# Reading a nanobody interface, one variant at a time

An aspartate on a helix, with a lysine beside it and a leucine-bearing loop nearby, is the landmark of this binding site. The target is an IrrE N-terminal-like domain-containing protein, and the binder is a 125-residue nanobody.

Target sequence: MLSHNDIRIGFKKLGRKKVLGLAYKEENRIEIDSSLKGKDFINVTIHELLHILHPYLLEEEIDNSANVITHFLDKYGVIKTEENSNKIV

Starting nanobody: QVQLQESGGGLVQAGGSLRLSCAASGRTDNIYLMGWFRQAPGKEREFVATIMKFGSITYYTDSVKGRFTISRDNAKNTVYLQMNSLKPDDTAVYYCAAAGSYSSLIKLSGRRRYWGQGTQVTVSS

In silico complex, binder last:
């Protein structure tokens, strides 16, 4: 079972690849578009993490899960993102 | 259900401007990505622009950068495309699109994708 210490995250501009994030399941690594901010950053990061943690879920299931989780975290103000989107409080 | 209704298409001379609108109705809580695609006669439907729910990223196909601006009003569930400096090559049927999936900026994927009926934009020389 993976923990946060087993997963790596990188940031780069992904616009040329036409994607917001990538999950490299065999490497336990994700890449997030460095232009993402705020709630969009949270949503995409959860989405890519779900690809690593639950590699056999359908894309639709992952999208729905990420959207629901982001909605509740935003609505109840539990976490905040800062400028440059790399920190969660 | 989600229903998408475009408006604002028409005939304009080259160098002119148009503003397209697309209002979403129905189960709009499932929409994350909204955008515009277009289809010229005899060509496949192509990506034009998309915008994320909270607006942190807008993305444009290269041929429209600097001329087209996408924006979004979440209170009205409406997306806009401001088209300036129009060229004859911009002539197409423009389709509003929406999706709950956002794994690609230019590709709508998954079962939660929706299309409008299209609005004709004609740019005369």
């Amino acid at each position: 079972m993976l923990s946060h210490n087993d997963i790596r995250i990188g940031f780069k501009k992904l616009g040329r690849k036409k994607v917001l994030g990538l999950a490299y399941k065999e490497e336990n690594r994700i890449e997030i578009d460095s232009s993402l901010k705020g709630k969009d950053f949270i949503n995409v990061t959860i989405h890519e993490l779900l690809h690593i943690l639950h590699p056999y879920l359908l894309e639709e299931e992952i999208d729905n899960s990420a959207n629901v989780i982001t909605h509740f975290l935003d609505k109840y103000g539990v976490i905040k993102t800062e400028e440059n989107s790399n920190k969660i409080v | 259900q989600v229903q998408l209704q475009e408006s604002g298409g028409g005939l304009v001379q080259a160098g002119g401007s148009l503003r397209l609108s697309c209002a979403a109705s129905g189960r709009t809580d499932n929409i994350y990505l909204m955008g515009w695609f277009r289809q010229a006669p005899g060509k496949e439907r192509e990506f034009v622009a998309t915008i994320m729910k909270f607006g942190s990223i807008t993305y444009y196909t290269d041929s429209v950068k600097g001329r087209f601006t996408i924006s979004r009003d979440n209170a009205k569930n409406t997306v806009y495309l401001q088209m300036n400096s129009l060229k004859p090559d911009d002539t197409a049927v423009y389709y509003c699109a929406a999706a709950g999936s956002y794994s690609s900026l230019i590709k709508l994927s998954g079962r939660r994708r929706y299309w409008g009926q299209g609005t004709q934009v004609t740019v005369s020389s």

Nothing here is measured in a lab: every structure and every outcome is a computer prediction. Residues are numbered sequentially along each chain, not by an antibody scheme.

That aspartate is the target's Asp40. At the start, the nanobody's CDR1 and CDR2 loops gather around it, while CDR3 stretches from the target's Lys18 to Glu60. Each variant is built on the best design so far, the baseline.

## Variant 1

Owing to Tyr32→Thr, Gly100→Leu, Ile106→Val and Ser109→Pro, the predicted complex weakens. In CDR1, Tyr32 had hydrogen-bonded to the target's Asp40 and leaned on Asn43, while CDR3's Ile106 touched target Lys18. Shorter side chains may fall short, but the variant has no reliable docking to inspect.

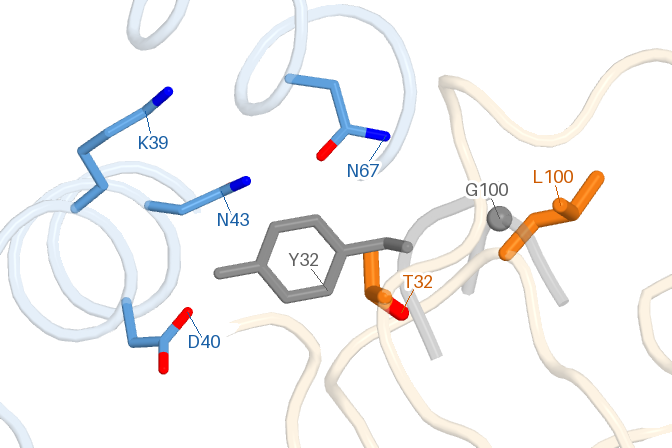
Tyr32→Thr and Gly100→Leu near target Asp40, Asn43 and Asn67, with old side chains gray, new ones orange and target residues blue. Dashes in these pictures mark polar contacts in a single prediction; the discussion ignores those that don't recur across predictions.

## Variant 2

Met52→Thr with Phe54→Tyr versus the baseline: predicted binding favors the variant. In CDR2, Met52 had rested on the target's Leu20, Leu36 and Asp40; threonine instead hydrogen-bonds to Asp40. Tyr54 keeps the ring against target Lys39 and Asp40 and adds a backbone bond to the latter. A carboxylate welcomes donors, which plausibly outweighs Tyr32 losing its own bond there. Both mutations carry forward.

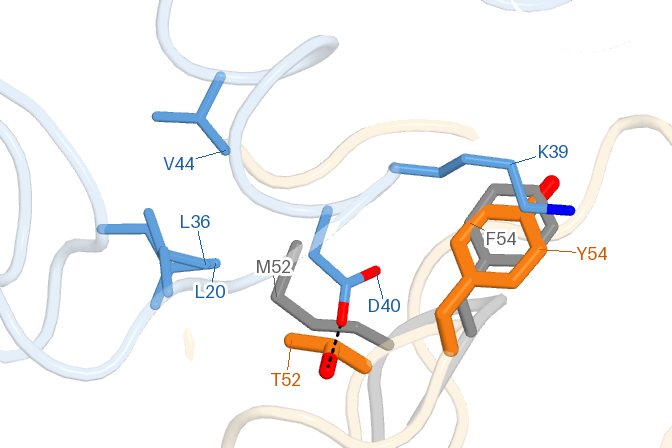
Met52→Thr and Phe54→Tyr beside target Leu20, Leu36, Lys39 and Asp40.

## Variant 3

What Tyr54→Phe, Gly55→Ser, Ser101→Ile and Tyr102→Gly do, basically, is leave predicted binding as it was. Position 102 gives up the target's Leu20, Asp40, Asn43 and Val44 for a backbone bond to Glu59. The nanobody shifts, and Ile101 settles against target Asn43, His47 and Asp63, perhaps compensating. Phe54 keeps tyrosine's contacts. The baseline stays.

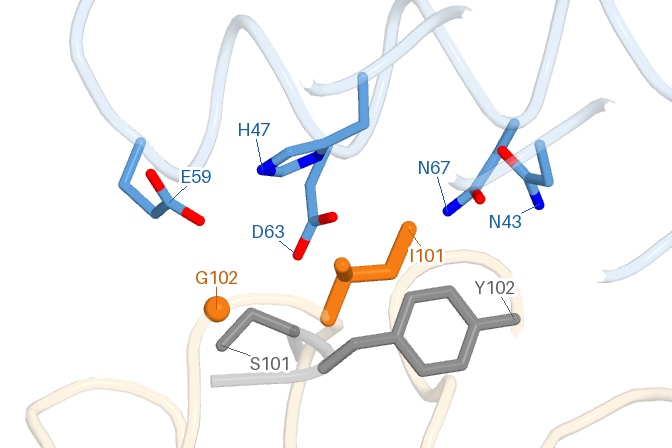
Tyr102→Gly and Ser101→Ile near target Asn43, His47, Glu59 and Asp63, with the old binder laid onto the new pose.

## Variant 4

Modelled binding after Tyr54→Leu, Ser101→Ala and Ser104→Asn is worse than the baseline's. The ring against the target's Lys39 and Asp40 is gone, and alanine lacks the hydroxyl Ser101 could offer target Asp63. Either might matter, though no dependable placement emerges.

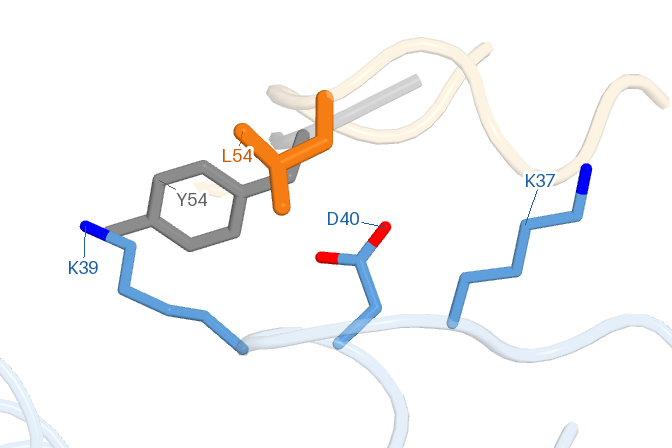
Tyr54→Leu beside target Lys37, Lys39 and Asp40.

## Variant 5

With Tyr32→Val, Ser101→Asp, Ser104→Ala and Arg112→Ser, the nanobody is expected to bind more weakly. Tyr32 had touched the target's Asn67, and Ser101 had bonded to Asp63. A second carboxylate facing that aspartate could be repelled, but the docking is too uncertain to tell.

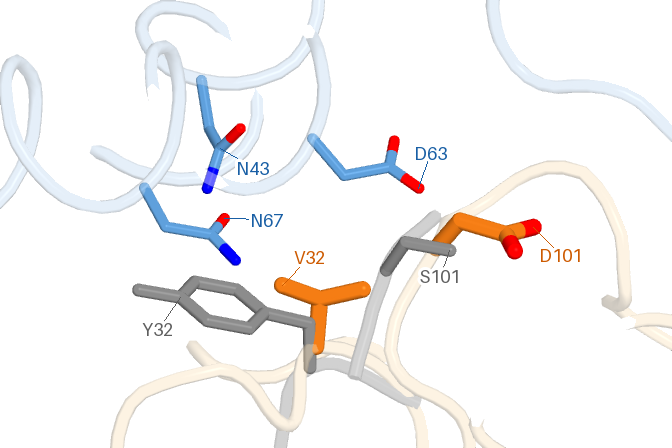
Tyr32→Val and Ser101→Asp near target Asn43, Asp63 and Asn67.

## Variant 6

With Tyr54→Met, Ser56→Thr and Ser101→Thr, predicted affinity probably sinks below the baseline. Ser56 had bonded to the target's Asp40 through both backbone and side chain. The threonines keep their hydroxyls but add branching, and position 54 again loses its ring. No convincing arrangement separates these possibilities.

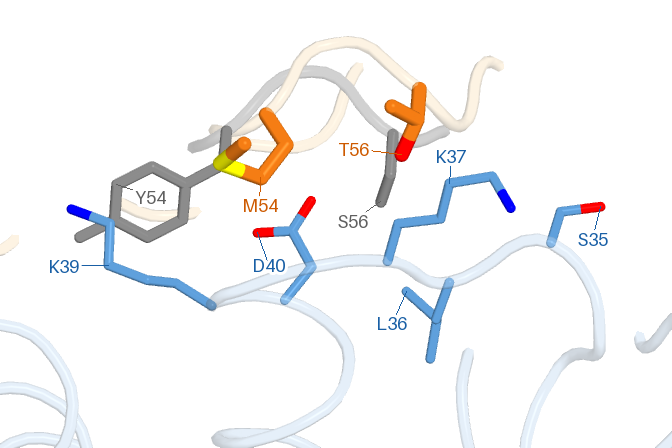
Ser56→Thr and Tyr54→Met beside target Leu36, Lys37, Lys39 and Asp40.

## Variant 7

Owing to Tyr32→Asn, Lys53→Arg, Ile57→Thr and Tyr102→Leu, the modelled complex strengthens. Asn32 bonds to the target's Asn43, and Arg53 to Asn67. Thr57 trades isoleucine's packing for hydrogen bonds to target Ser35. Leu102 drops tyrosine's bond to Asp40 and sits against the target's Val44 and His47. Polar groups meeting polar ones, and leucine meeting valine, may share the credit. All four are kept.

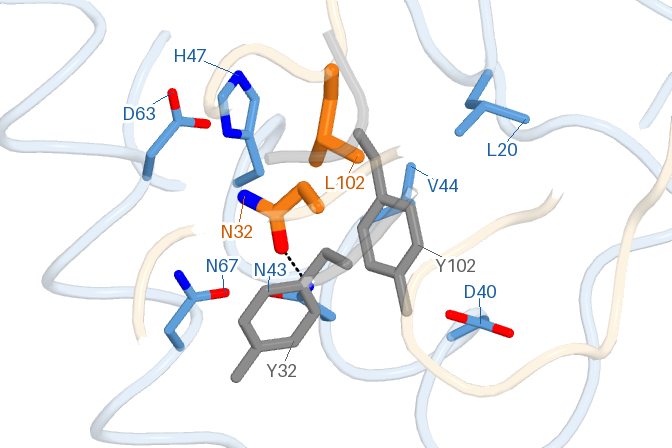
Tyr102→Leu and Tyr32→Asn near target Asn43, Val44, His47 and Asn67.

## Variant 8

Asn30→Ser with Ser104→Gly versus the baseline: a tie in predicted binding. The binder's Asn30 and Arg53 both lose their bonds to the target's Asn67, and Leu105 lets go of target Lys18. These contacts look dispensable here, and the baseline stands.

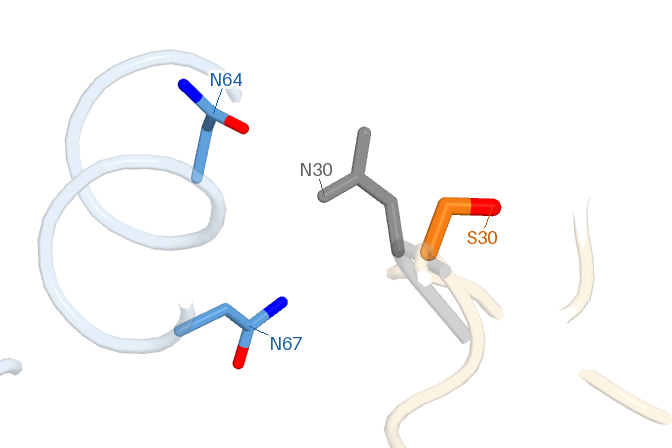
Asn30→Ser near target Asn64 and Asn67.

## Variant 9

What Tyr54→Glu, Ser56→Ala, Leu105→Ile and Arg112→Gly do is sharply reduce predicted binding. Glutamate brings negative charge toward the target's Asp40 just as a hydroxyl partner disappears. Arg112's salt bridge to target Asp63 becomes impossible, and Leu105 had been bonded backbone to backbone with target Lys18. With no trustworthy docking, all remain suspects.

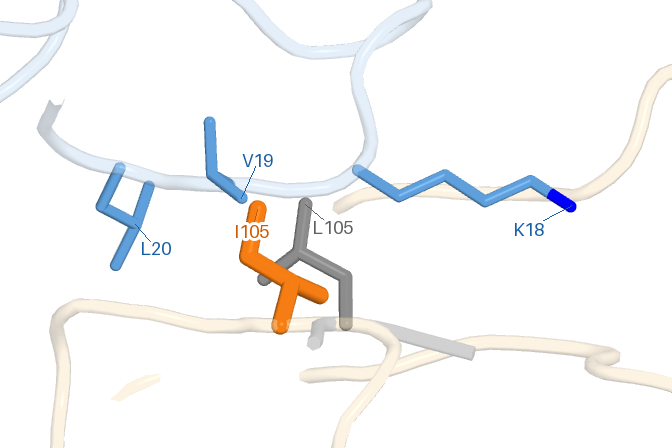
Leu105→Ile beside target Lys18, Val19 and Leu20.

## Variant 10

Computed binding after Ser103→Gly, Leu105→Arg, Lys107→Asp and Arg111→Lys is better than the baseline's. Gly103 makes a backbone bond to the target's Glu59, and the backbone pairing with target Lys18 passes from position 105 to Ile106. The binder's Ser101 and Leu102 bond to target Asp63. A better-seated CDR3 may offset losing Arg111's salt bridge to target Glu60 and placing Arg105 near Lys18's like charge. This becomes the baseline.

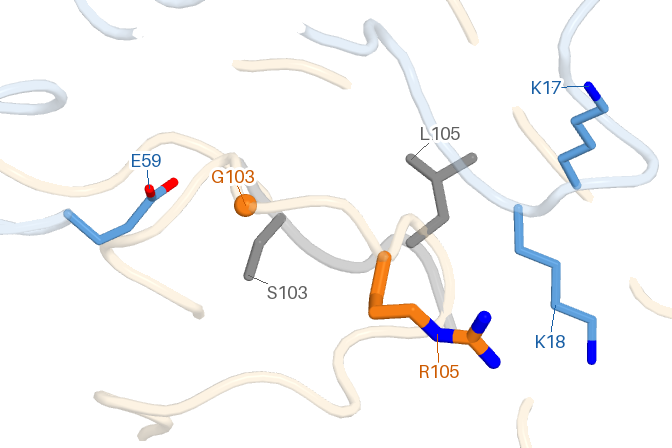
Leu105→Arg and Ser103→Gly near target Lys17, Lys18 and Glu59, with the old binder laid onto the new pose.

## Variant 11

With Gly100→Leu, Ser104→Gly and Arg112→Tyr, the nanobody is predicted to bind more strongly. None of the new residues does more than graze the target, and the salt bridge to its Asp63 is lost. Elsewhere, Asn32 and Arg53 gain bonds to target Asn67, and Tyr60 to target Lys18, so the benefit may be indirect. All three stay, including Leu100, which also appeared in the weaker variant 1.

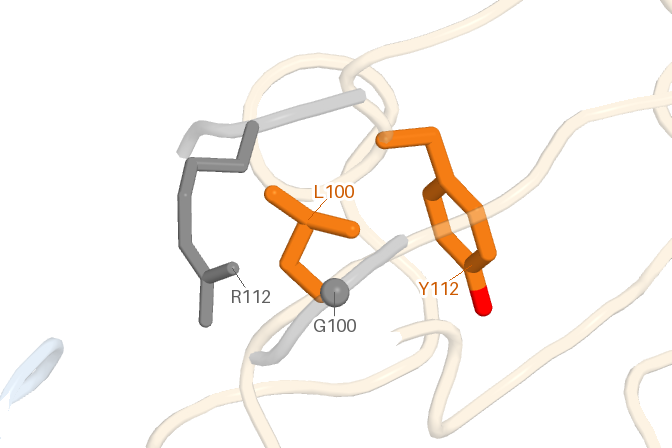
Arg112→Tyr and Gly100→Leu, with the old binder laid onto the new pose and no target residue close enough to draw.

## Variant 12

With Asn30→Asp, Leu102→Phe and Asp107→Phe, expected affinity falls far below the baseline. Phe102 still touches the target's Leu20, Asn43 and Val44, but loses His47 and the backbone bond to Asp63. Neighboring Gly103 releases target Glu59. The ring may unsettle this version of CDR3, although Phe107 also removes a favorable charge beside target Lys18.

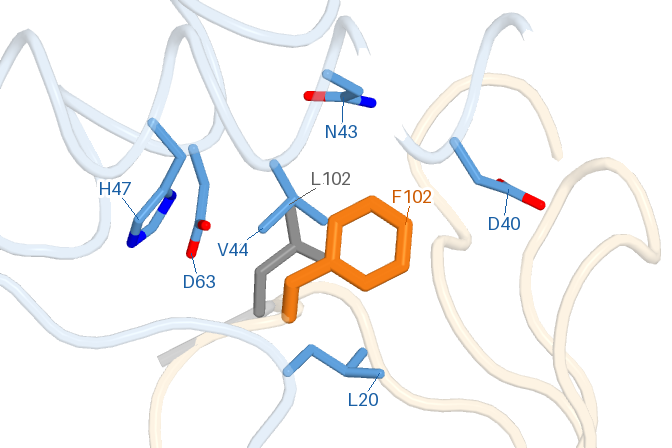
Leu102→Phe among target Leu20, Asn43, Val44, His47 and Asp63.

## Variant 13

Owing to Asn32→Lys, Arg53→Gly and Gly55→Thr, the predicted complex strengthens. Gly55 had offered the target's Asp40 only a backbone bond; threonine adds a side-chain bond and rests against Lys37 and Asp40. That may repay the bonds lost at positions 32 and 53, where Lys32 merely touches target Asn67 and Gly53 leaves the interface. Framework Phe47 also reaches target Lys18. All three carry forward.

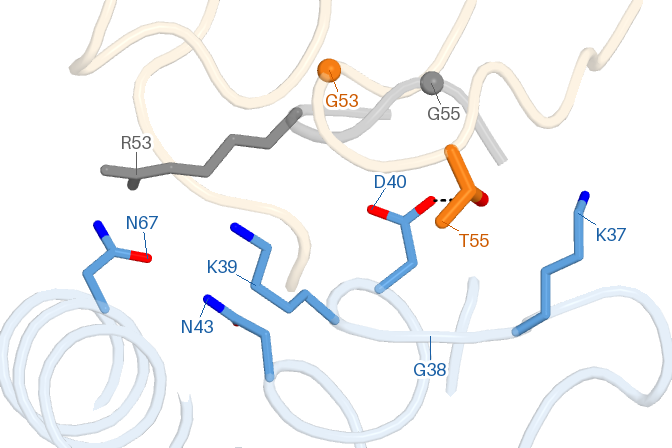
Gly55→Thr and Arg53→Gly near target Lys37, Asp40 and Asn67.

## Variant 14

Asn30→Ser, Lys32→Gln, Thr55→Gly and Ala99→Ser versus the baseline: predicted binding favors the baseline. Positions 30 and 99 have no stable contacts, and Gln32 touches the target's Asn67 as lysine did. The clearest loss is threonine's side-chain hold on target Asp40, making it the likeliest cause.

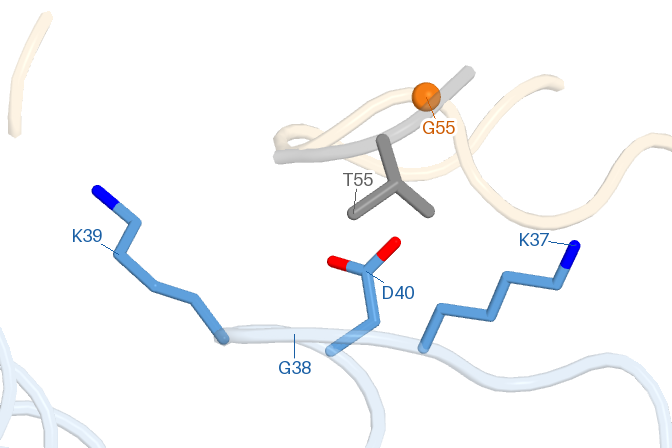
Thr55→Gly beside target Lys37, Gly38, Lys39 and Asp40.

## Variant 15

What Lys32→Arg, Thr57→Val, Leu100→Tyr and Arg105→Phe do is reduce modelled binding. The new residues keep their predecessors' contacts with the target's Asn67, Ser35 and Val19, and Arg32 even adds a bond to Asn67. Thr55 stops packing against target Asp40, but the contacts do not really explain the decline.

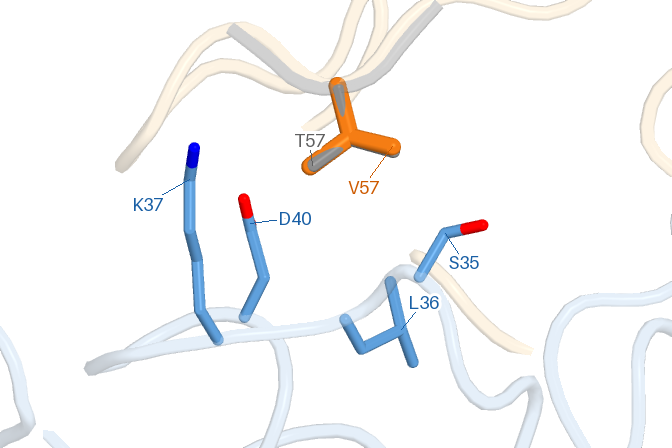
Thr57→Val beside target Ser35, Leu36, Lys37 and Asp40.

## Variant 16

Predicted binding after Thr55→Ser, Leu102→Phe, Gly103→Leu and Ile106→Thr is far worse than the baseline's. Ser55 retains both bonds to the target's Asp40, Phe102 keeps leucine's partners, Leu103 gains target His47 and Glu59, and Thr106 adds a bond to target Lys18. Thr52 and Tyr54 no longer pack on target Asp40, yet so large a drop remains poorly explained. Phe102 is shared with variant 12.

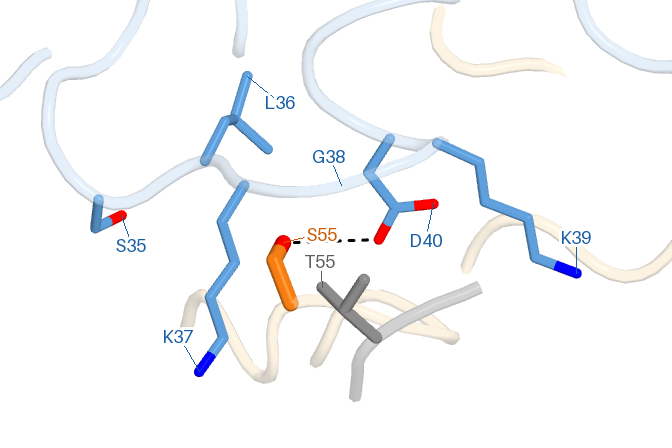
Thr55→Ser beside target Leu36, Lys37 and Asp40.

## Variant 17

With Tyr54→Ser, Thr55→Glu, Ile106→Lys and Asp107→Glu, the nanobody is expected to bind far more weakly. Of tyrosine's target partners, Lys39, Asp40, Asn43 and Thr70, serine keeps only Lys39. Glu55 loses both bonds to target Asp40 and puts a like charge beside it, while Lys106 stops packing against target Lys18. Shape and charge probably both contribute.

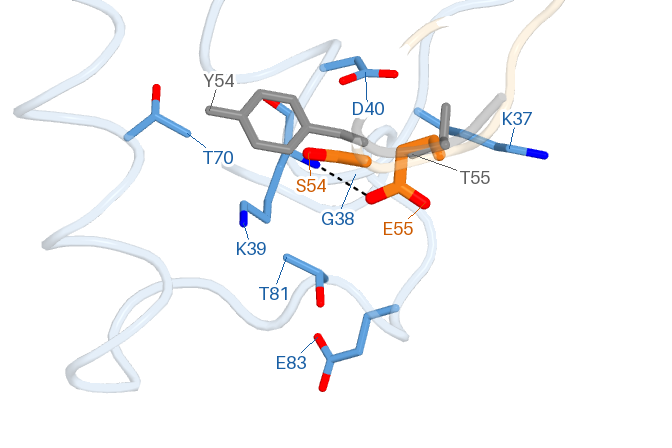
Thr55→Glu and Tyr54→Ser near target Lys37, Lys39, Asp40 and Thr70.

## The best design and what the target wants

Variant 13 is the best overall, with a confidently modelled interface and far better predicted binding than the start.

Final nanobody: QVQLQESGGGLVQAGGSLRLSCAASGRTDNIKLMGWFRQAPGKEREFVATITGYTSTTYYTDSVKGRFTISRDNAKNTVYLQMNSLKPDDTAVYYCAAALSLGGRIDLSGKYRYWGQGTQVTVSS

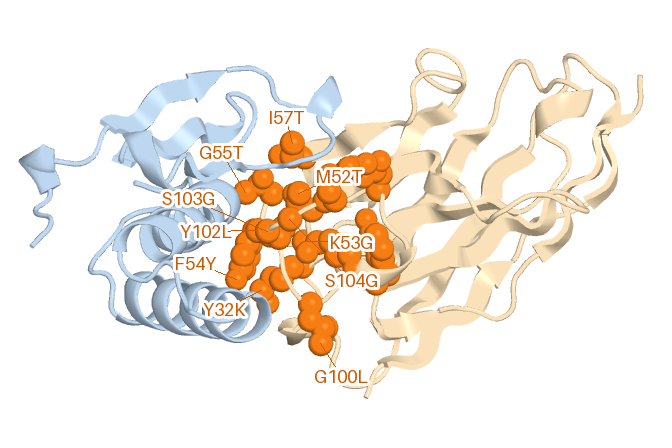
The final complex, with the target pale blue, the binder pale orange and side chains that differ from the start as orange spheres.

Mutations always came in groups, so these preferences are inferences. The predictions favor small, neutral hydrogen-bond donors around the target's Asp40, as in the binder's Thr52 and Thr55. They also favor an aromatic ring at binder position 54, lying against target Lys39 and Asp40: every variant without one fares worse.

In CDR3, the favored arrangement has Leu102 against the target's Leu20 and Val44, Ser101 bonded to target Asp63, and Ile106 paired backbone to backbone with target Lys18. The binder's Thr57 and Tyr59 supply polar side chains beside target Ser35, while the early salt bridges to target Glu60 appear expendable.

The predictions argue against acidic side chains at binder positions 54 and 55, and against phenylalanine at 102 in the remodelled CDR3.